Engineer: A binder for this anti-sigma factor antagonist has to fit a largely helical surface that mixes oily, polar and charged side chains, and make up for the water it displaces.

The target is: MSSDFNEEAEILSVVIQSGELLAIRLNEDLKMENAPEFFEGFQQALEDTHSTVVVDFSRIRFVDSSGVGILLKCAHSIRNRGGRFRILGLSRALLSVFKLAGLLKIFEVMENEQAQKEYPALFE

The starting 70-residue minibinder is: SEEFERLRKEIAEEMKALKREAKEKVSDLKLVDKVFFILYSIFESLDSIEELEFFMEIVENRVEELIAEN

This is the structural model for those sequences.
């Protein structure tokens, strides 16, 4: 009952954890209340071999300022080890907010067509 | 820490100065206000010296873009 049918929602799912790539998907809007949980899950999934991290936002529509802060913390840690931190799947509203704040380059935000070509497993 | 709070105060003052510069050089004042509202919100969420320094680079680059684009 508990092992395969755990009803506890995960803030993130690990979609790819192979070679140099870690691809994770957010399952809940990223807010002050769950940002530490996201960061902990990110750190647990991250391995020394990962040089590219991709975060898929396609299931969520809202990120508050604490959520952005945690994303900056993640991006900074990956950049410090010489890696790439990339976001894909932003809603139009989130894209507008990230653009206003000047975060598109920091998060290497990907267009959907490019993301589909590079990371098809995220699109099933 | 005392160093964190000192840096935070310095960055807050630099952001005020950058906002004033943007308002002097950018005709779309509503855009400047929207940008800085978001930037201040993010600023308040940061909790380490390293994040503060990284964020200040983001702010400086964003202001340069605002001025260049407008």
């Amino acid at each position: 009952m508990s092992s395969d049918f755990n009803e506890e929602a995960e803030i993130l799912s690990v979609v790819i954890q192979s070679g140099e790539l870690l691809a994770i998907r957010l399952n809940e809007d990223l807010k002050m209340e769950n940002a530490p949980e996201f960061f902990e899950g990110f750190q647990q999934a991250l391995e020394d071999t990962h040089s590219t991290v991709v975060v898929d936002f396609s299931r969520i529509r809202f990120v508050d300022s604490s959520g952005v802060g945690i994303l900056l913390k993640c991006a900074h840690s990956i950049r410090n080890r010489g890696g790439r931190f990339r976001i894909l799947g932003l809603s139009r509203a989130l894209l507008s907010v990230f653009k206003l704040a000047g975060l598109l380059k920091i998060f290497e935000v990907m267009e959907n067509e490019q993301a589909q070509k590079e990371y098809p497993a995220l699109f099933e | 820490s005392e160093e964190f709070e000192r840096l935070r105060k310095e960055i807050a003052e630099e952001m005020k100065a950058l906002k004033r510069e943007a308002k002097e050089k950018v005709s779309d004042l509503k855009l400047v206000d929207k940008v800085f509202f978001i930037l201040y919100s993010i600023f308040e969420s940061l909790d380490s010296i390293e994040e503060l320094e990284f964020f200040m680079e983001i702010v400086e680059n964003r202001v340069e873009e605002l001025i260049a684009e407008n």

Analyst: Its second and third helices face that surface. Every structure and binding outcome here is predicted, not measured.

Engineer: The first trial makes the binder edits Ser45Thr and Phe54Trp. Should I expect binding to stay intact or change?

Analyst: Change for the better, the predictions say. In helix 2, Thr45 trades serine's hydrogen bond to the target's Ser65 backbone for packing against Ser65 and Ser66. In helix 3, Trp54 keeps phenylalanine's contacts with target Leu72, His76, Arg79 and Ile106, and adds Ala75. Elsewhere, binder Lys34 reaches target Leu100, binder Phe55 meets target Leu72, and binder Asp47 forms a salt bridge with target Lys73. The larger ring plausibly fills the site better, but neither edit is isolated. This design becomes the incumbent, the best so far.

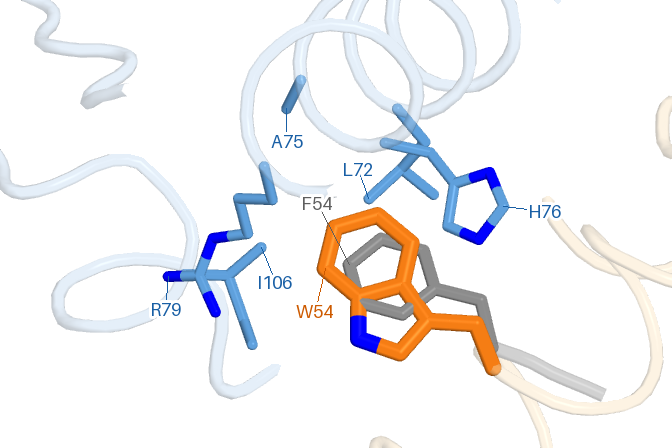
Phe54Trp, old side chain gray and new orange, with target Leu72, Ala75, His76, Arg79 and Ile106 in blue. Throughout, dashed lines are the polar contacts of just the one model drawn; the discussion ignores those that don't recur across predictions.

Engineer: Is the predicted effect of Val35Thr on affinity positive, negative, or null?

Analyst: Null, so the incumbent stays. Val35, in helix 2, rests against target Leu100. The similarly shaped but more polar threonine only grazes it, and binder Lys34 loses it too, suggesting these contacts contribute little.

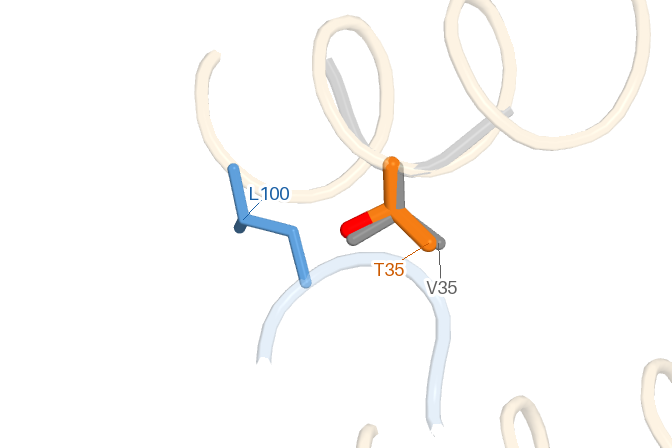
Val35Thr beside target Leu100.

Engineer: If the binder carries Glu51Leu, does modelled binding get stronger?

Analyst: Yes, it does. Glu51, in helix 3, lies against target Lys73 without a salt bridge. Leucine keeps that contact and adds target His76. It probably covers their nonpolar portions without the cost of burying a charge. Leu51 joins the incumbent.

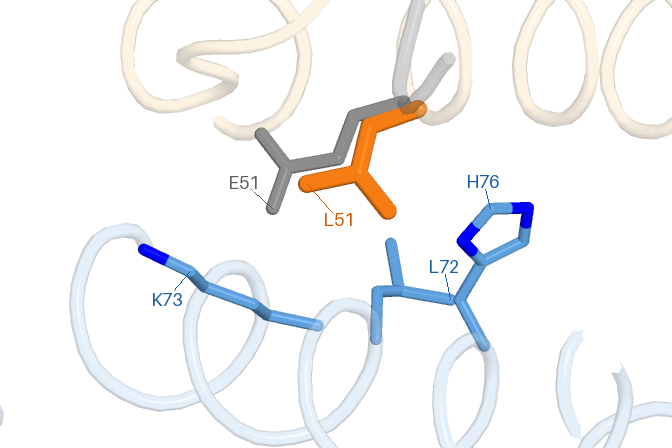
Glu51Leu with target Leu72, Lys73 and His76.

Engineer: Does Trp54Ala compromise predicted binding relative to the incumbent?

Analyst: Yes, and it is dropped. Tryptophan spans target Leu72, Ala75, His76, Arg79 and Ile106, whereas alanine makes no lasting contact. Binder Phe55 also loses target Leu72. A methyl group seems far too small for this patch.

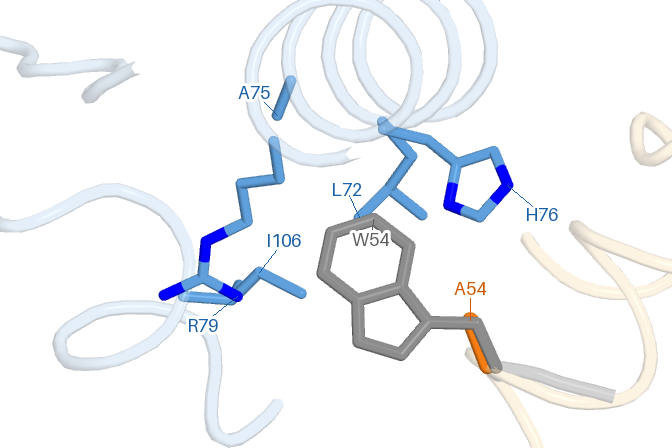
Trp54Ala with target Leu72, Ala75, His76, Arg79 and Ile106.

Engineer: Should I expect Glu50Asp with Arg62Gln to alter binding?

Analyst: Expect it to remain intact, leaving the incumbent in place. Both sit in helix 3. Asp50 meets target His76 as glutamate does. Gln62 gives up arginine's packing against target Leu100, but keeps the hydrogen bond to its backbone and adds one to that of target Lys99. A neutral donor apparently serves here.

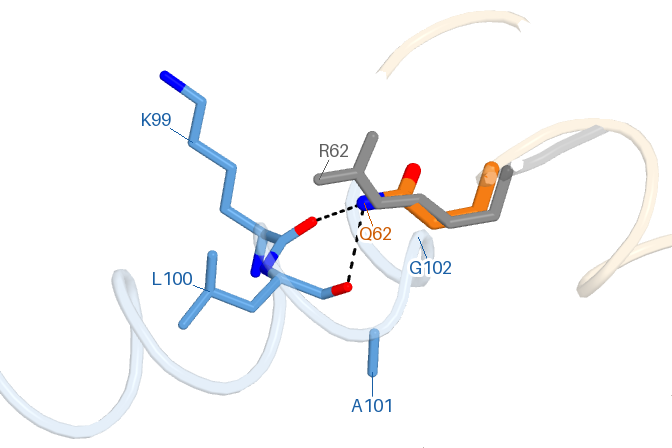
Arg62Gln with target Lys99, Leu100, Ala101 and Gly102.

Engineer: Is the computed effect of Lys34Arg with Ile38Leu positive, negative, or null?

Analyst: Null, and neither is kept. In helix 2, Leu38 extends isoleucine's contact with target Leu100 to Val97 and Ala101. Meanwhile Arg34 only brushes target Leu100, and binder Arg62 stops packing there. These conservative changes may offset each other, or each may matter little.

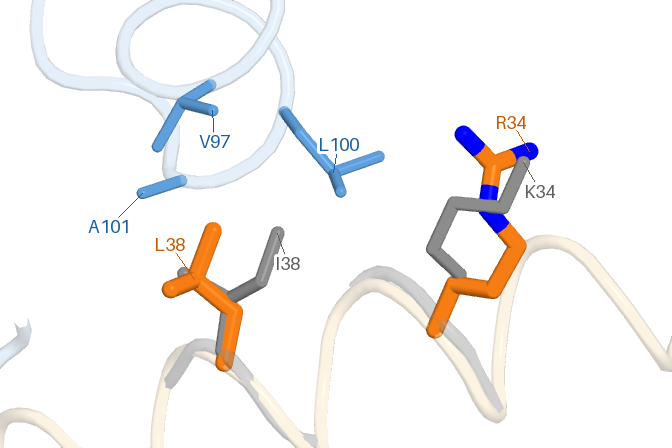
Ile38Leu and Lys34Arg with target Val97, Leu100 and Ala101.

Engineer: Would Leu51Asp with Trp54Glu strengthen predicted binding?

Analyst: No, it would weaken, so the incumbent stands. Asp51 forms a salt bridge with target Lys73, while Glu54 forms one with target Arg79 and hydrogen-bonds to His76. But leucine's packing disappears, as does tryptophan's coverage of target Leu72 and Ala75. Charge pairs compete with water, and here they seem not to repay the lost nonpolar burial.

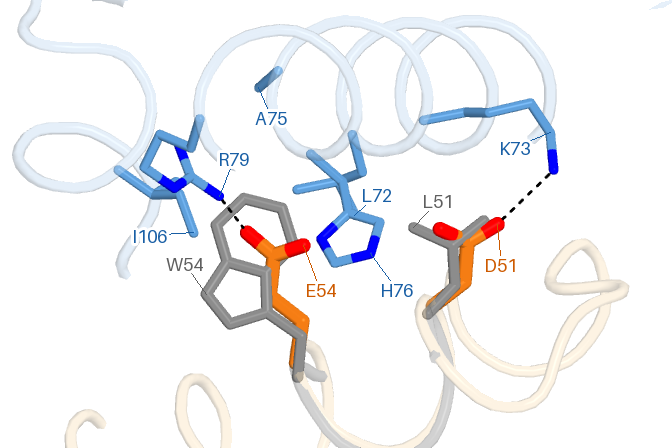
Trp54Glu and Leu51Asp with target Leu72, Lys73, His76 and Arg79.

Engineer: Does Ile42Pro compromise modelled binding?

Analyst: Yes, so Ile42 stays. Either residue contacts target Val68, but with proline, binder Ile58 and Arg62 lose packing against target Leu103 and Leu100, respectively. Proline lacks the backbone hydrogen a helix needs, so it may distort helix 2 and shift the wider interface.

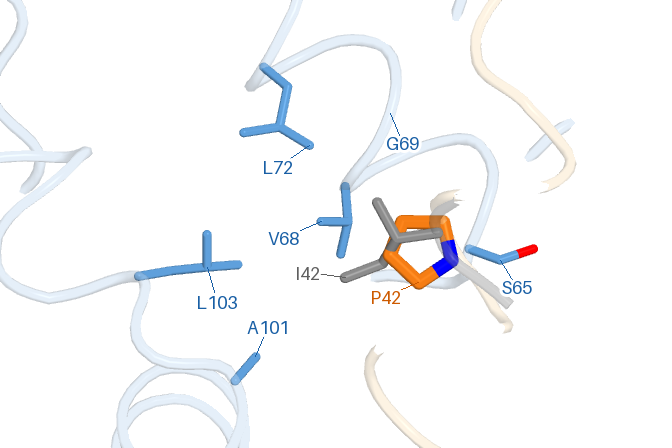
Ile42Pro with target Val68 and its neighbours, including Leu72 and Leu103.

Engineer: Should I expect Ile42Ser with Thr45Asn to preserve binding or change it?

Analyst: Expect a large change for the worse, and neither is retained. Ser42 hardly reaches target Val68, which isoleucine covers. Asn45 adds hydrogen bonds to the existing packing against target Ser65 and Ser66. Lost hydrophobic contact is a plausible cause, though asparagine may share the blame.

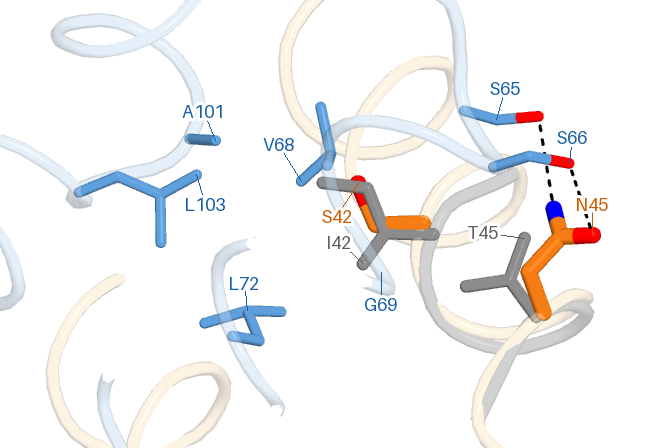
Thr45Asn and Ile42Ser with target Ser65, Ser66 and Val68.

Engineer: For Lys34Pro with Arg62Glu, is the effect on predicted affinity positive, negative, or null?

Analyst: Negative, so both are dropped. Pro34 loses target Leu100 and may strain its helix. Glu62 still lies against target Ala101 and Gly102, but cannot donate arginine's hydrogen bond to the Leu100 backbone. Either edit could be responsible.

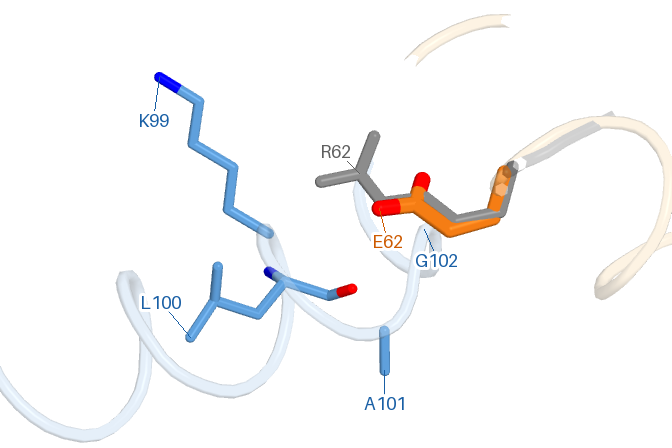
Arg62Glu with target Lys99, Leu100, Ala101 and Gly102.

Engineer: With Thr45Val and Ile58Phe, does computed binding get stronger?

Analyst: No, it gets much weaker, and the incumbent holds. Val45 keeps threonine's contacts without its hydroxyl. In helix 3, Phe58 adds target Gly102 to isoleucine's partners, Leu103 and Ile106. Yet binder Leu39, Trp54 and Phe55 lose target Ala101, Arg79 and Leu72, respectively. The bulky ring may push its neighbours out of place, though its effect isn't separated from valine's.

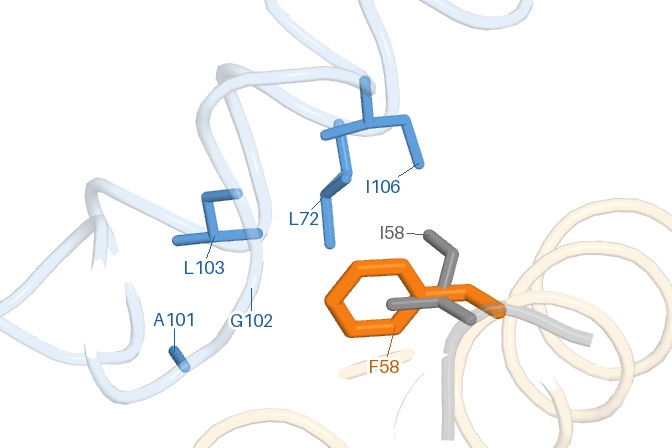
Ile58Phe with target Gly102, Leu103 and Ile106.

Engineer: Does Phe55Ile cost any predicted affinity?

Analyst: No, it about matches the incumbent, which stays. Phe55, in helix 3, leans on target Leu72, while isoleucine scarcely reaches it. That contact looks dispensable, perhaps because binder Trp54 also covers this leucine.

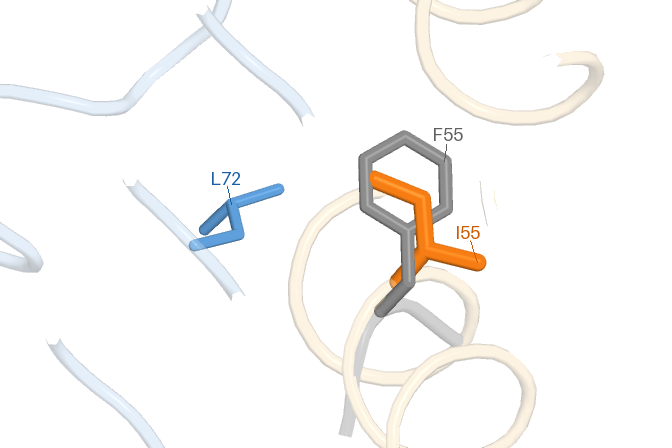
Phe55Ile beside target Leu72.

Engineer: Should I expect Asp47Glu to leave binding intact, or change it?

Analyst: It is predicted to stay intact, and Asp47 remains. This binder residue lies in the loop between helices 2 and 3. The longer glutamate loses the salt bridge to target Lys73, suggesting that the pairing is worth little, as is common near solvent.

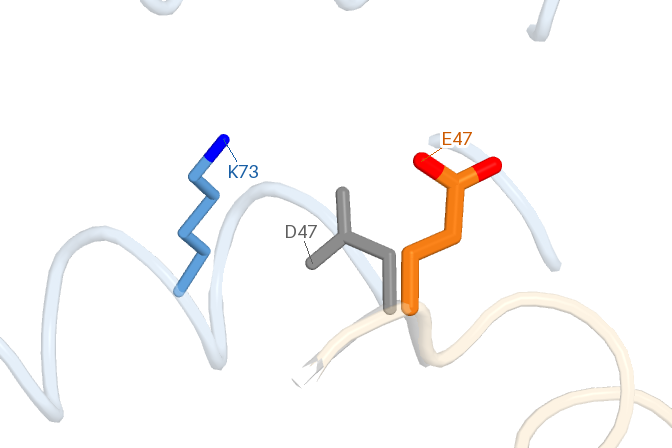
Asp47Glu beside target Lys73.

Engineer: Is the modelled effect of Ser41Tyr with Trp54Tyr positive, negative, or null?

Analyst: Strongly negative, so neither carries forward. In helix 2, Tyr41 settles against target Ser65, which serine only skims. Tyr54 keeps target His76 and Ile106 and hydrogen-bonds to Arg79, but abandons Leu72 and Ala75. Binder Lys34, Asp47 and Glu50 lose contacts too. A smaller, more polar ring at 54 may fit poorly, or new bulk at 41 may displace the binder.

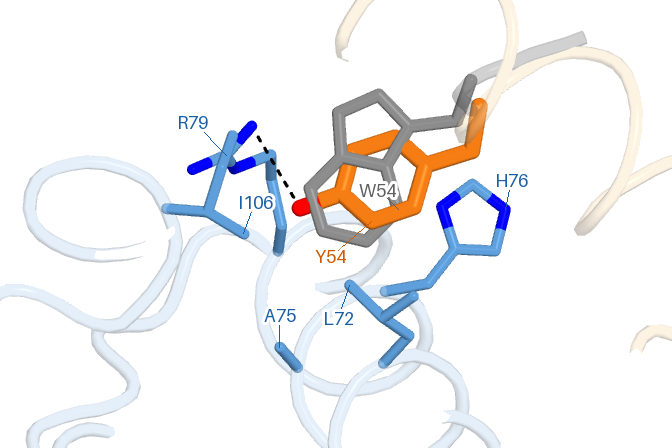
Trp54Tyr with target Leu72, Ala75, His76, Arg79 and Ile106.

Engineer: Would Lys34Arg with Arg62His make predicted binding stronger?

Analyst: No, it would stay about the same, and the incumbent is unchanged. Arg34 again loosens lysine's contact with target Leu100. His62 keeps the hydrogen bond to that residue's backbone and adds one to the backbone of target Gly102. Binder Glu65 gains a salt bridge with target Lys105, while binder Ile58 loses target Leu103. Position 62 seems to accept differently shaped donors.

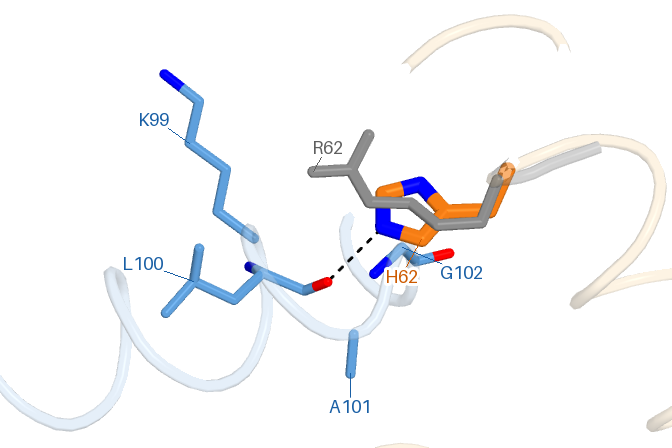
Arg62His with target Lys99, Leu100, Ala101 and Gly102.

Engineer: Does Leu51Gln compromise computed binding?

Analyst: Yes, so leucine is kept. Glutamine hydrogen-bonds to the backbone of target Gly69 but gives up packing against Lys73 and His76, and binder Asp47 loses its salt bridge. This single edit supports the idea that nonpolar coverage matters more at 51 than a polar bond.

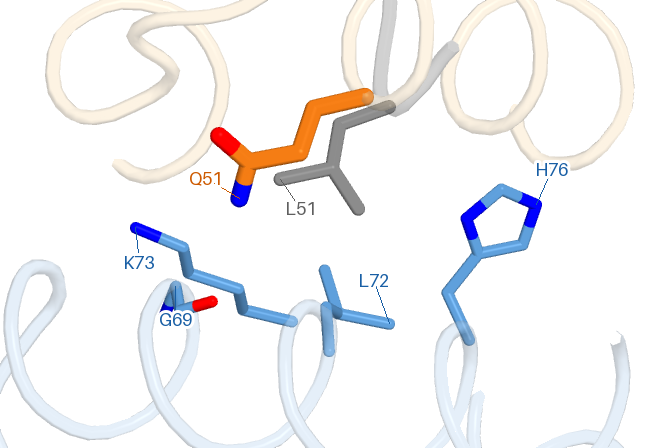
Leu51Gln with target Gly69, Leu72, Lys73 and His76.

Engineer: Should I expect Asp47Thr with Phe55Arg to change binding?

Analyst: Yes, expect it to be far worse, and both are discarded. Thr47 loses the salt bridge to target Lys73. Arg55 leaves target Leu72 and only brushes Ala101 and Leu103, while binder Ile58 loses target Leu103. Earlier trials tolerate losing the bridge or the ring separately, so a charge among oily residues is the likelier cause, though this pair cannot prove it.

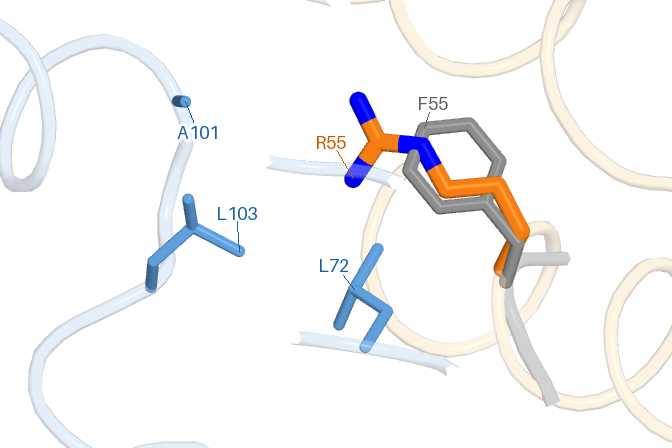
Phe55Arg with target Leu72, Ala101 and Leu103.

Engineer: Is Glu50Met with Arg62Asn positive, negative, or null for predicted affinity?

Analyst: Null, so the incumbent remains. Met50 meets target His76 as glutamate does, suggesting that the charge is unnecessary. Asn62 packs only against target Gly102, yet preserves the hydrogen bond to the Leu100 backbone, which may matter more than arginine's length.

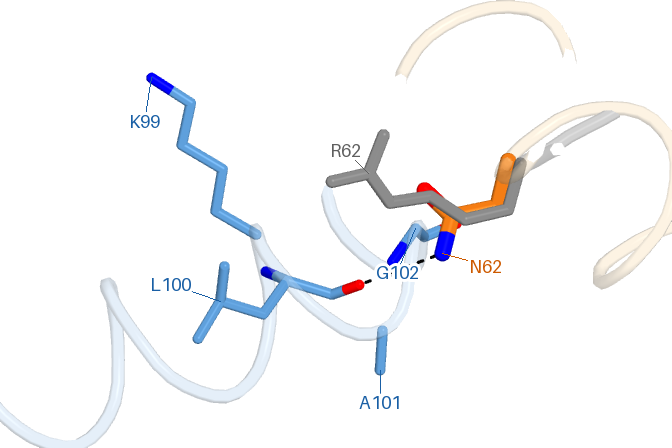
Arg62Asn with target Lys99, Leu100, Ala101 and Gly102.

Engineer: Which design comes out best overall?

Analyst: The one carrying Ser45Thr, Glu51Leu and Phe54Trp. It is predicted to bind better than the start, with a confidently modelled interface.

Its sequence is: SEEFERLRKEIAEEMKALKREAKEKVSDLKLVDKVFFILYSIFETLDSIELLEWFMEIVENRVEELIAEN

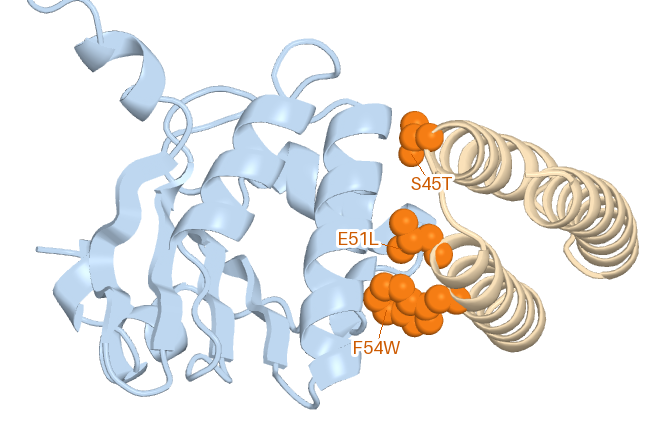
The final complex, target pale blue and binder pale orange, with the side chains changed by Ser45Thr, Glu51Leu and Phe54Trp as orange spheres.

Engineer: What does this target want from a binder?

Analyst: The predictions favor well-fitted nonpolar packing, most clearly tryptophan at binder position 54, across target Leu72, Ala75, His76, Arg79 and Ile106, and leucine at 51, against target Lys73 and His76. With less direct evidence, they favor keeping Ile42 on target Val68, Ile58 on target Leu103 and Ile106, Thr45 by target Ser65 and Ser66, a hydrophobic residue at 55, and a hydrogen-bond donor at 62 for the target's Leu100 backbone. Binder positions 35, 38 and 47 tolerate conservative edits, and 50 accepts aspartate or methionine.

They disfavor shrinking Trp54, trading packing at 51 or 54 for polar bonds, and putting proline in helix 2. Judging from paired edits only, they also caution against aromatic bulk at 41 or 58 and arginine at 55.